Researcher: The target is a transposase family protein from Clostridium.

Target sequence: MPLDFNFIENLIGLQDIKVRSLNVNNGVVEIYAESKTHSAICPKCNKTTYKVHDHREQSYEHLPIWNKVTIIHLKICRYVCECDLNHPFDETFCFIRKYQPHTIPFEKFVFKLTCKKHYKECG

Starting minibinder: NREELIESFLNFLKSLFKRIGVSRKEAREIIRITRSILLSLLEEEEKTEKKKESVHRKIMKIFKKVLPPEDIQITEVMAEMVLSHL

Structure prediction before any mutation:
């Protein structure tokens, strides 16, 4: 019987993910997550595909959960569409940017803190 | 809301107790006591870190009576996350 992670899914506030497991290692909260939808929209033909080509794991620092560094280990699938079987494409998540090690909420939070300090000096 | 956070944590505990085979009677009693403790904390005007830490130790002491070693760490983290948001 699977554990009920709905609480954590709500706390991390990331859209359309399912938490598979959680671990704490040396004071760091590590959350292993994946897409709830298990599908992607083909960028060429806009049809939905369910055909997974492969997958990889990418890690992103997210907002802290009760003052602990929080890392999201995200399973990212590549999908293939019938319209072009030779060009798999990555699924996208609205809360990350490609090649960035932090979630978008993390980046926005850091930017707000930086701007508050700088505005004291710059006026 | 914070009462919903408490119930979500209790649902996690229910799922865990069922998986590891804690009797229905013992699981209900642990859930009842845990709910009472957490609701009491929720009604306090000021929730200091010391109070939250004290509650964390209290509920974990109760859970450790039935939890196998491999489930203690995840339960400690879940409890701490709930308390931090109360």
């Amino acid at each position: 019987m699977p554990l009920d992670f709905n609480f954590i899914e709500n706390l991390i506030g990331l859209q359309d993910i399912k938490v598979r497991s959680l671990n704490v290692n040396n004071g760091v909260v590590e959350i292993y997550a994946e897409s709830k939808t298990h599908s992607a929209i083909c960028p060429k033909c806009n049809k939905t595909t369910y055909k997974v080509h492969d997958h990889r794991e990418q890690s992103y620092e997210h907002l802290p959960i009760w003052n602990k560094v929080t890392i999201i280990h995200l399973k990212i699938c590549r999908y293939v569409c019938e319209c072009d079987l030779n060009h798999p494409f990555d699924e996208t998540f609205c809360f990350i940017r490609k090649y960035q090690p932090h979630t978008i909420p993390f980046e926005k939070f850091v930017f707000k803190l930086t701007c508050k300090k700088h505005y004291k000096e710059c006026g | 809301n914070r009462e919903e956070l408490i119930e979500s944590f209790l649902n996690f505990l229910k799922s865990l107790f069922k998986r590891i085979g804690v009797s229905r009677k013992e699981a209900r009693e642990i859930i009842r006591i845990t709910r009472s403790i957490l609701l009491s904390l929720l009604e306090e005007e000021e929730k200091t870190e010391k109070k939250k830490e004290s509650v964390h130790r209290k509920i974990m002491k109760i859970f450790k009576k039935v939890l196998p070693p491999e489930d203690i760490q995840i339960t400690e983290v879940m409890a701490e996350m709930v308390l931090s948001h109360l």

Modeller: All the structures and binding changes that follow are predictions, not measurements.

Researcher: The first round puts isoleucine in place of Val82, in the binder's fourth helix. What happens?

Modeller: It is expected to be a much stronger binder, and becomes the parent, the design that mutations are made in and compared with. The starting design has no reliable placement on the target, whereas Ile82 rests against the target's Phe7. The extra carbon may help it reach that hydrophobic ring.

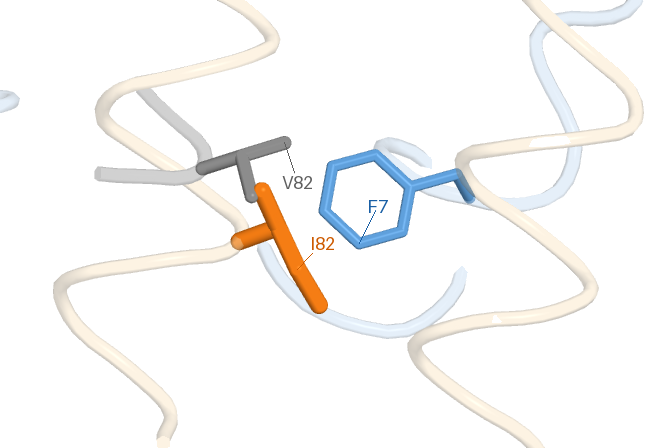
Isoleucine in place of Val82 near the target's Phe7, with the old side chain gray, the new one orange and target residues blue. Here and below, any dashes link polar atoms that lie close in one sampled model; the discussion ignores those that don't recur across predictions.

Researcher: And histidine in place of Phe12, in the first helix?

Modeller: A large predicted loss. Phe12 only grazes the target's Leu3, Asp4 and Phe5, yet with histidine the binder has no clear pose. A smaller, polar ring may suit this mostly oily loop poorly, or weaken the binder's own core.

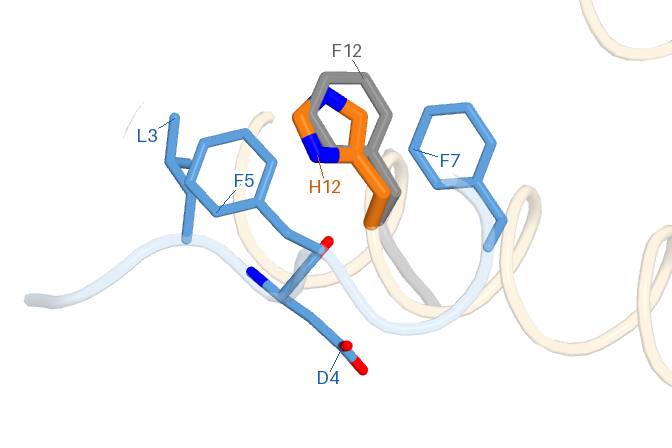
Histidine in place of Phe12, with the target's Leu3, Asp4, Phe5 and Phe7.

Researcher: What about threonine in place of Asn11 with tyrosine in place of Arg19, both in that helix?

Modeller: The pair comes out far behind in the prediction. In the parent, Asn11 brushes the target's Asp4 and Arg19 lies against its Leu3. The variant cannot be placed reliably, and neither mutation can be singled out.

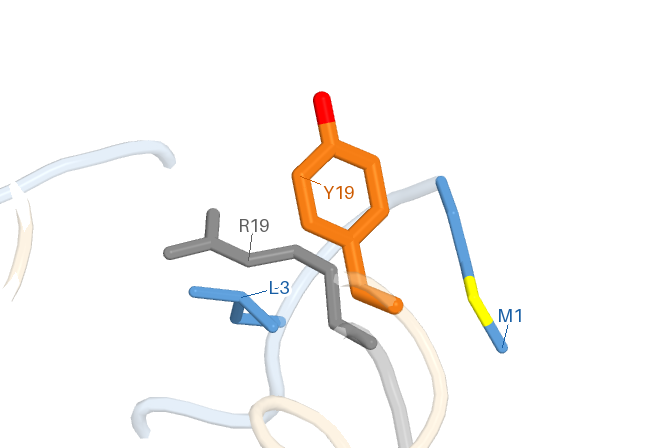
Tyrosine in place of Arg19, with the target's Met1 and Leu3.

Researcher: Glutamine in place of Ser84, in the fourth helix?

Modeller: That is predicted to stabilize the complex greatly, and it is carried forward. Serine hardly reaches the target's Trp66, while the longer glutamine lies against it and hydrogen bonds to its backbone, probably anchoring the helix. The binder's Val77 and Met81 also gain contact with the target's Lys68 and Ile12, respectively.

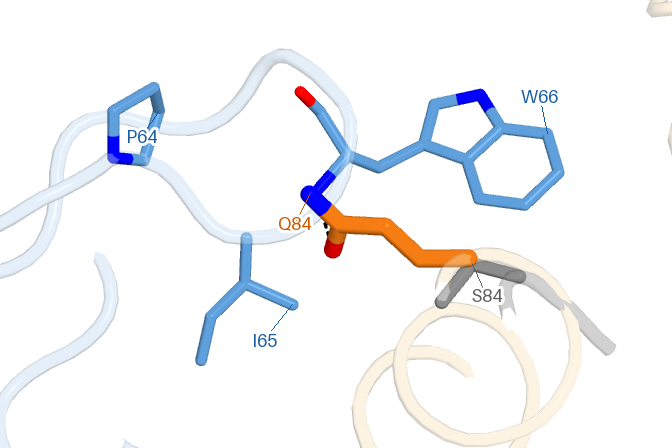
Glutamine in place of Ser84, with the target's Pro64, Ile65 and Trp66.

Researcher: How does glutamate in place of Arg19 fare?

Modeller: It is expected to be a far weaker binder. Arginine covers the target's Met1 and Leu3, but the shorter glutamate keeps only Leu3, and the binder's Phe12 slips off that leucine. Arginine's reach may matter, as may its charge, with the target's Asp4 nearby.

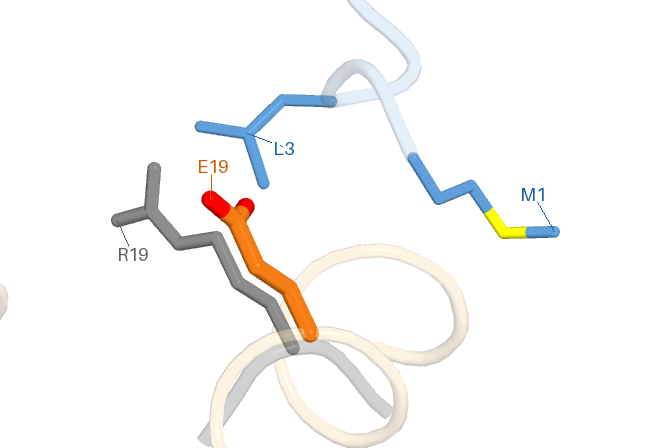
Glutamate in place of Arg19, with the target's Met1 and Leu3.

Researcher: Proline in place of Ser8, in the first helix, with aspartate in place of Glu53, in the third?

Modeller: They are predicted to be very harmful, leaving no dependable pose. In the parent, Ser8 sits against the target's Phe7 and Glu53 skims its Trp66. Proline breaks helical hydrogen bonding, making it the likelier cause, but it is not isolated here.

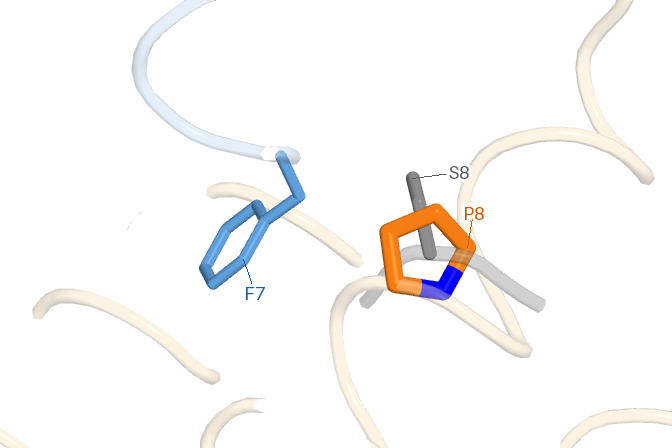
Proline in place of Ser8, with the target's Phe7.

Researcher: Suppose we have serine in place of Asn11 and histidine in place of Phe12.

Modeller: The predicted loss is large. His12 retains the target's Leu3 and hydrogen bonds to the backbone of its Asp4, but the binder's Ser15 loses those same contacts. Ser11 gives up asparagine's faint touch on Asp4, and Ser8 leaves the target's Phe7. The result agrees with histidine alone, though serine may contribute.

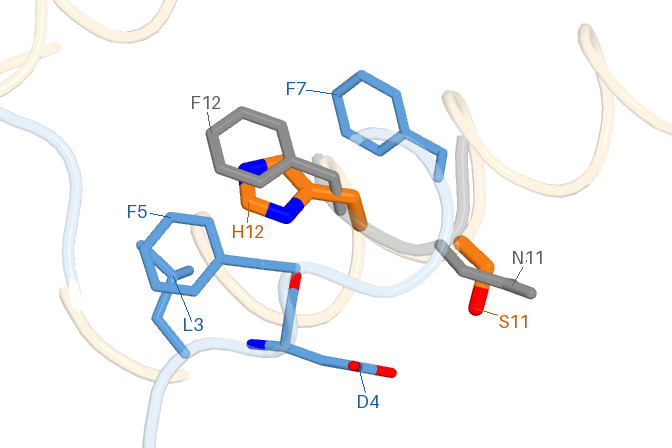
Histidine in place of Phe12 and serine in place of Asn11, with the target's Leu3, Asp4, Phe5 and Phe7.

Researcher: What does glutamate in place of Gln73 do, in the fourth helix?

Modeller: It is predicted to destabilize the complex. Both side chains rest on Val24, in a strand of the target, so the contacts do not explain it.

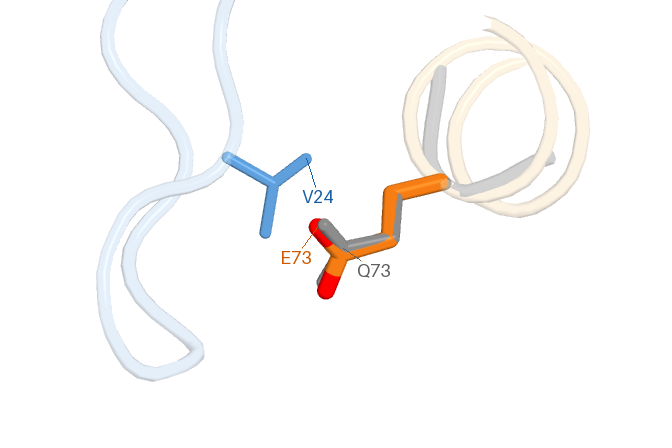
Glutamate in place of Gln73, with the target's Val24.

Researcher: And threonine in place of Ile30, in the second helix?

Modeller: It is predicted to be harmless, but no improvement, so the parent stays. Neither residue has lasting contact with the target, which probably explains the tolerance.

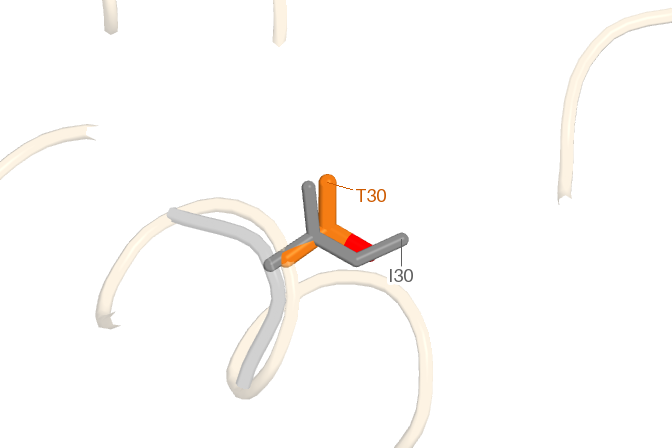
Threonine in place of Ile30, with no target residue close enough to draw.

Researcher: Leucine in place of Phe12?

Modeller: It comes out far behind in the prediction. Leucine trades the target's Leu3 for its Asp4, Phe5, Phe7 and Ile8. Meanwhile the binder's Met78 loses Phe7 and Ile8, and its Val77 loses the target's Lys68. Leucine's new contacts seem to come at the fourth helix's expense.

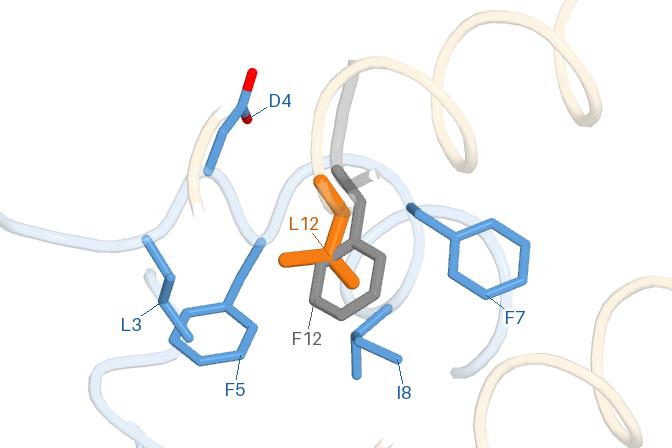
Leucine in place of Phe12, with the target's Leu3, Asp4, Phe5, Phe7 and Ile8.

Researcher: What of glutamate in place of Gln73 together with alanine in place of Met78, in the same helix?

Modeller: A predicted gain, and both mutations enter the parent. Glu73 stays on the target's Val24, while Ala78 keeps the target's Phe7 but gives up its Ile8. The binder's Met81 picks up Ile8 and its Phe12 gains the target's Phe5 and Phe7, although Ile74 and Ile82 lose Phe5 and Phe7, respectively. Since Glu73 alone is a predicted loss, alanine appears responsible, at least in this pairing, perhaps by making room for its neighbours.

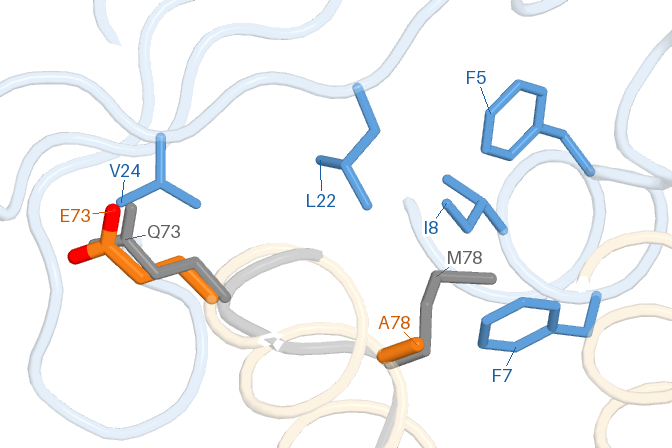
Alanine in place of Met78 and glutamate in place of Gln73, with the target's Phe5, Phe7, Ile8, Leu22 and Val24.

Researcher: Arginine in place of Leu39, in the second helix, and arginine in place of Glu53?

Modeller: The prediction is about level, and neither is kept. Position 39 stays clear of the target. Arg53 leans on the target's Trp66, which glutamate only skims, and the binder's His56 joins it, without evident benefit.

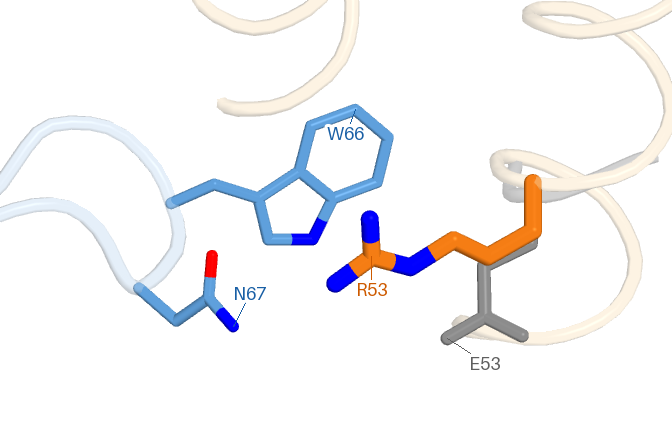
Arginine in place of Glu53, with the target's Trp66 and Asn67.

Researcher: Threonine in place of Ile30 with alanine in place of Glu43, both in the second helix?

Modeller: Predicted binding is essentially unchanged, so the parent stands. Neither position engages the target before or after, and the binder's Arg19 loses the target's Met1 at no apparent cost.

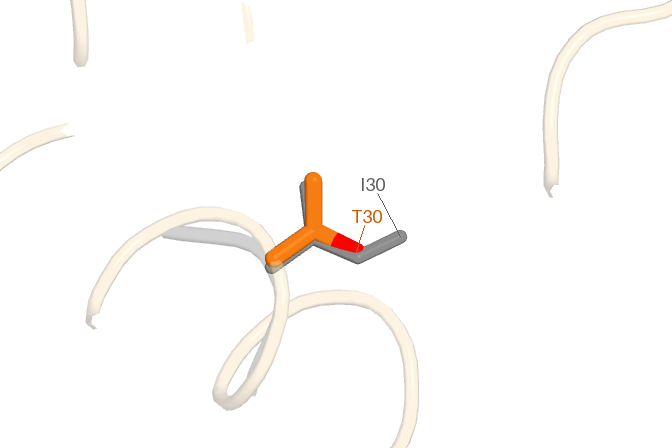
Threonine in place of Ile30, with no target residue near enough to show.

Researcher: How does leucine in place of Phe12 do in this parent?

Modeller: It is expected to be a weaker binder. Phenylalanine now presses on the target's Leu3, Asp4, Phe5 and Phe7, which leucine merely brushes. The binder's Ile74 and Val77 also lose the target's Leu22 and Lys68, respectively. A large hydrophobic ring seems to fill this space best.

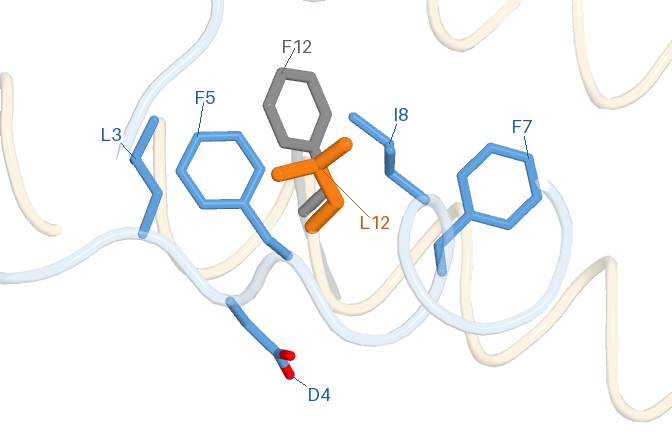
Leucine in place of Phe12, beside the target's Leu3, Asp4, Phe5, Phe7 and Ile8.

Researcher: Alanine in place of Val77, in the fourth helix?

Modeller: It is predicted to be harmless, though it is not adopted. Valine nestles among the target's Leu22, Val29, Ile65 and Lys68, while alanine only grazes Val24, Val29 and Ile65. The binder may compensate: His56 takes over the target's Trp66 from Gln84, which gains a hydrogen bond to the backbone of the target's Pro64.

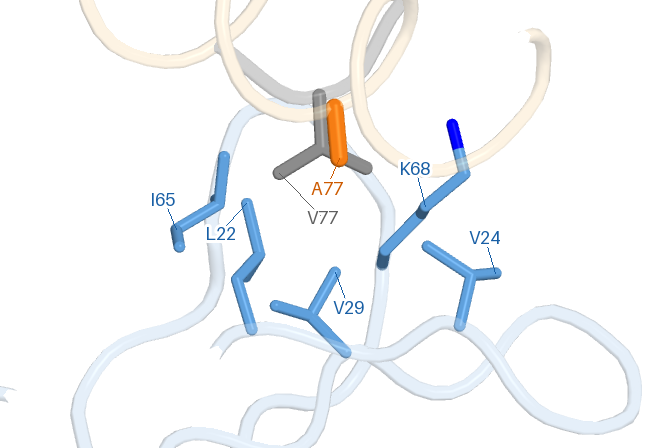
Alanine in place of Val77, with the target's Leu22, Val24, Val29, Ile65 and Lys68.

Researcher: And glutamate in place of Arg19 in this parent?

Modeller: That is predicted to be harmful. Arginine's firm contact with the target's Met1 and Leu3 fades to a light touch, again suggesting that a shorter, acidic side chain fits poorly.

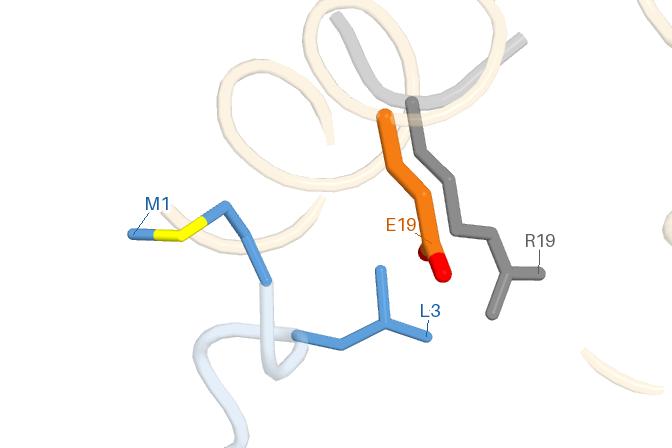
Glutamate in place of Arg19, beside the target's Met1 and Leu3.

Researcher: Glutamate in place of Met81 with tyrosine in place of Gln84, both in the fourth helix?

Modeller: They are predicted to destabilize the complex severely, and no clear pose remains. Met81 sits among the target's Phe7, Ile8, Leu11, Ile12 and Ile65, where burying a charge should be costly. Tyrosine removes the amide suited to bonding with the backbone of the target's Trp66. Either could be responsible.

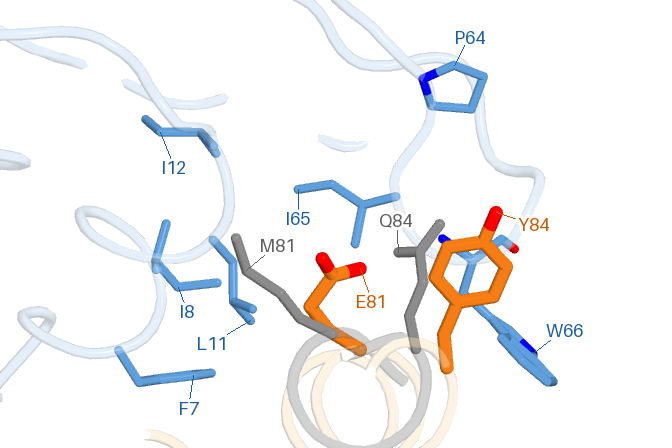
Glutamate in place of Met81 and tyrosine in place of Gln84, with the target's Phe7, Ile8, Leu11, Ile12, Ile65 and Trp66.

Researcher: Phenylalanine in place of Leu16, in the first helix?

Modeller: A predicted loss. Both rest on the target's Leu3, but the binder's Ser15, Arg19 and Val77 lose packing against the target's Asp4, Met1 and Leu22, respectively. The bulkier ring may nudge the binder aside, despite a new hydrogen bond from its His85 to the backbone of the target's Leu11.

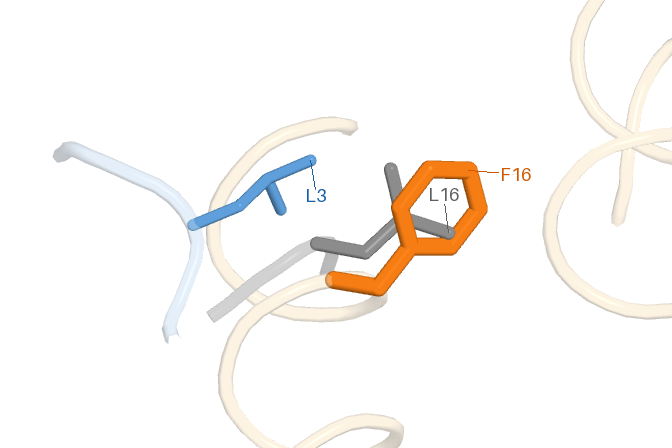
Phenylalanine in place of Leu16, with the target's Leu3.

Researcher: Arginine in place of Ile37, in the second helix, with alanine in place of Val77?

Modeller: The pair comes out far behind in the prediction, with no trustworthy placement. Ala77 alone is tolerated, which points to Arg37 or the combination. Ile37 has no lasting target contact, so arginine may instead disturb the binder's fold.

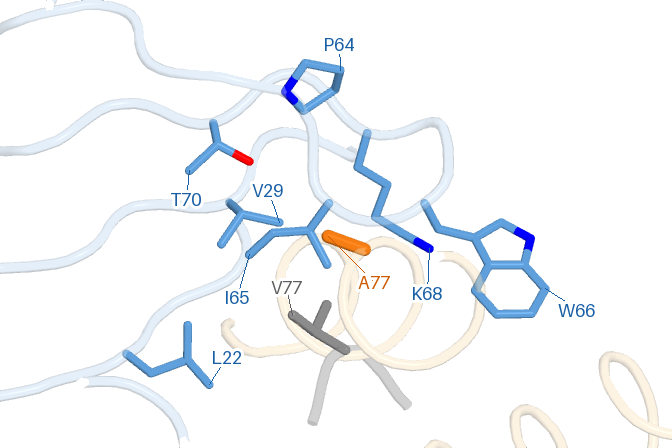
Alanine in place of Val77, with the variant laid onto the parent's pose near the target's Leu22, Val29, Ile65 and Lys68.

Researcher: Which design is best overall?

Modeller: The one carrying Glu73, Ala78, Ile82 and Gln84. It is expected to bind far more strongly than the start, and has a well-defined predicted interface.

Its sequence: NREELIESFLNFLKSLFKRIGVSRKEAREIIRITRSILLSLLEEEEKTEKKKESVHRKIMKIFKKVLPPEDIEITEVAAEMILQHL

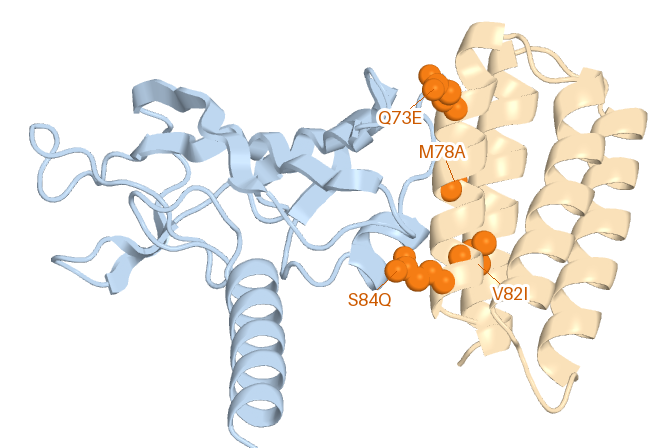
The whole final complex, with the target pale blue, the binder pale orange and side chains that differ from the start as orange spheres.

Researcher: What does this target want from a binder?

Modeller: The predictions favor two helices covering its hydrophobic surface. On the binder's first helix, they favor a large hydrophobic ring at 12, leucine at 16 and arginine at 19 against the target's N-terminal loop, with Ser15 bonding to the backbone of the target's Asp4.

On the fourth, they favor isoleucine over valine at 82 and a small residue at 78, at least alongside Glu73. The binder's Met81 fills the hydrophobic patch, its Gln84 reaches the backbone of the target's Trp66, and its Glu80 forms a salt bridge with the target's Lys68, though that pairing is untested.

They disfavor histidine or leucine at 12, extra bulk at 16 and glutamate at 19. Combined mutations also caution, less certainly, against proline at 8, charge at 81 and arginine at 37, even though that last position lies outside the interface.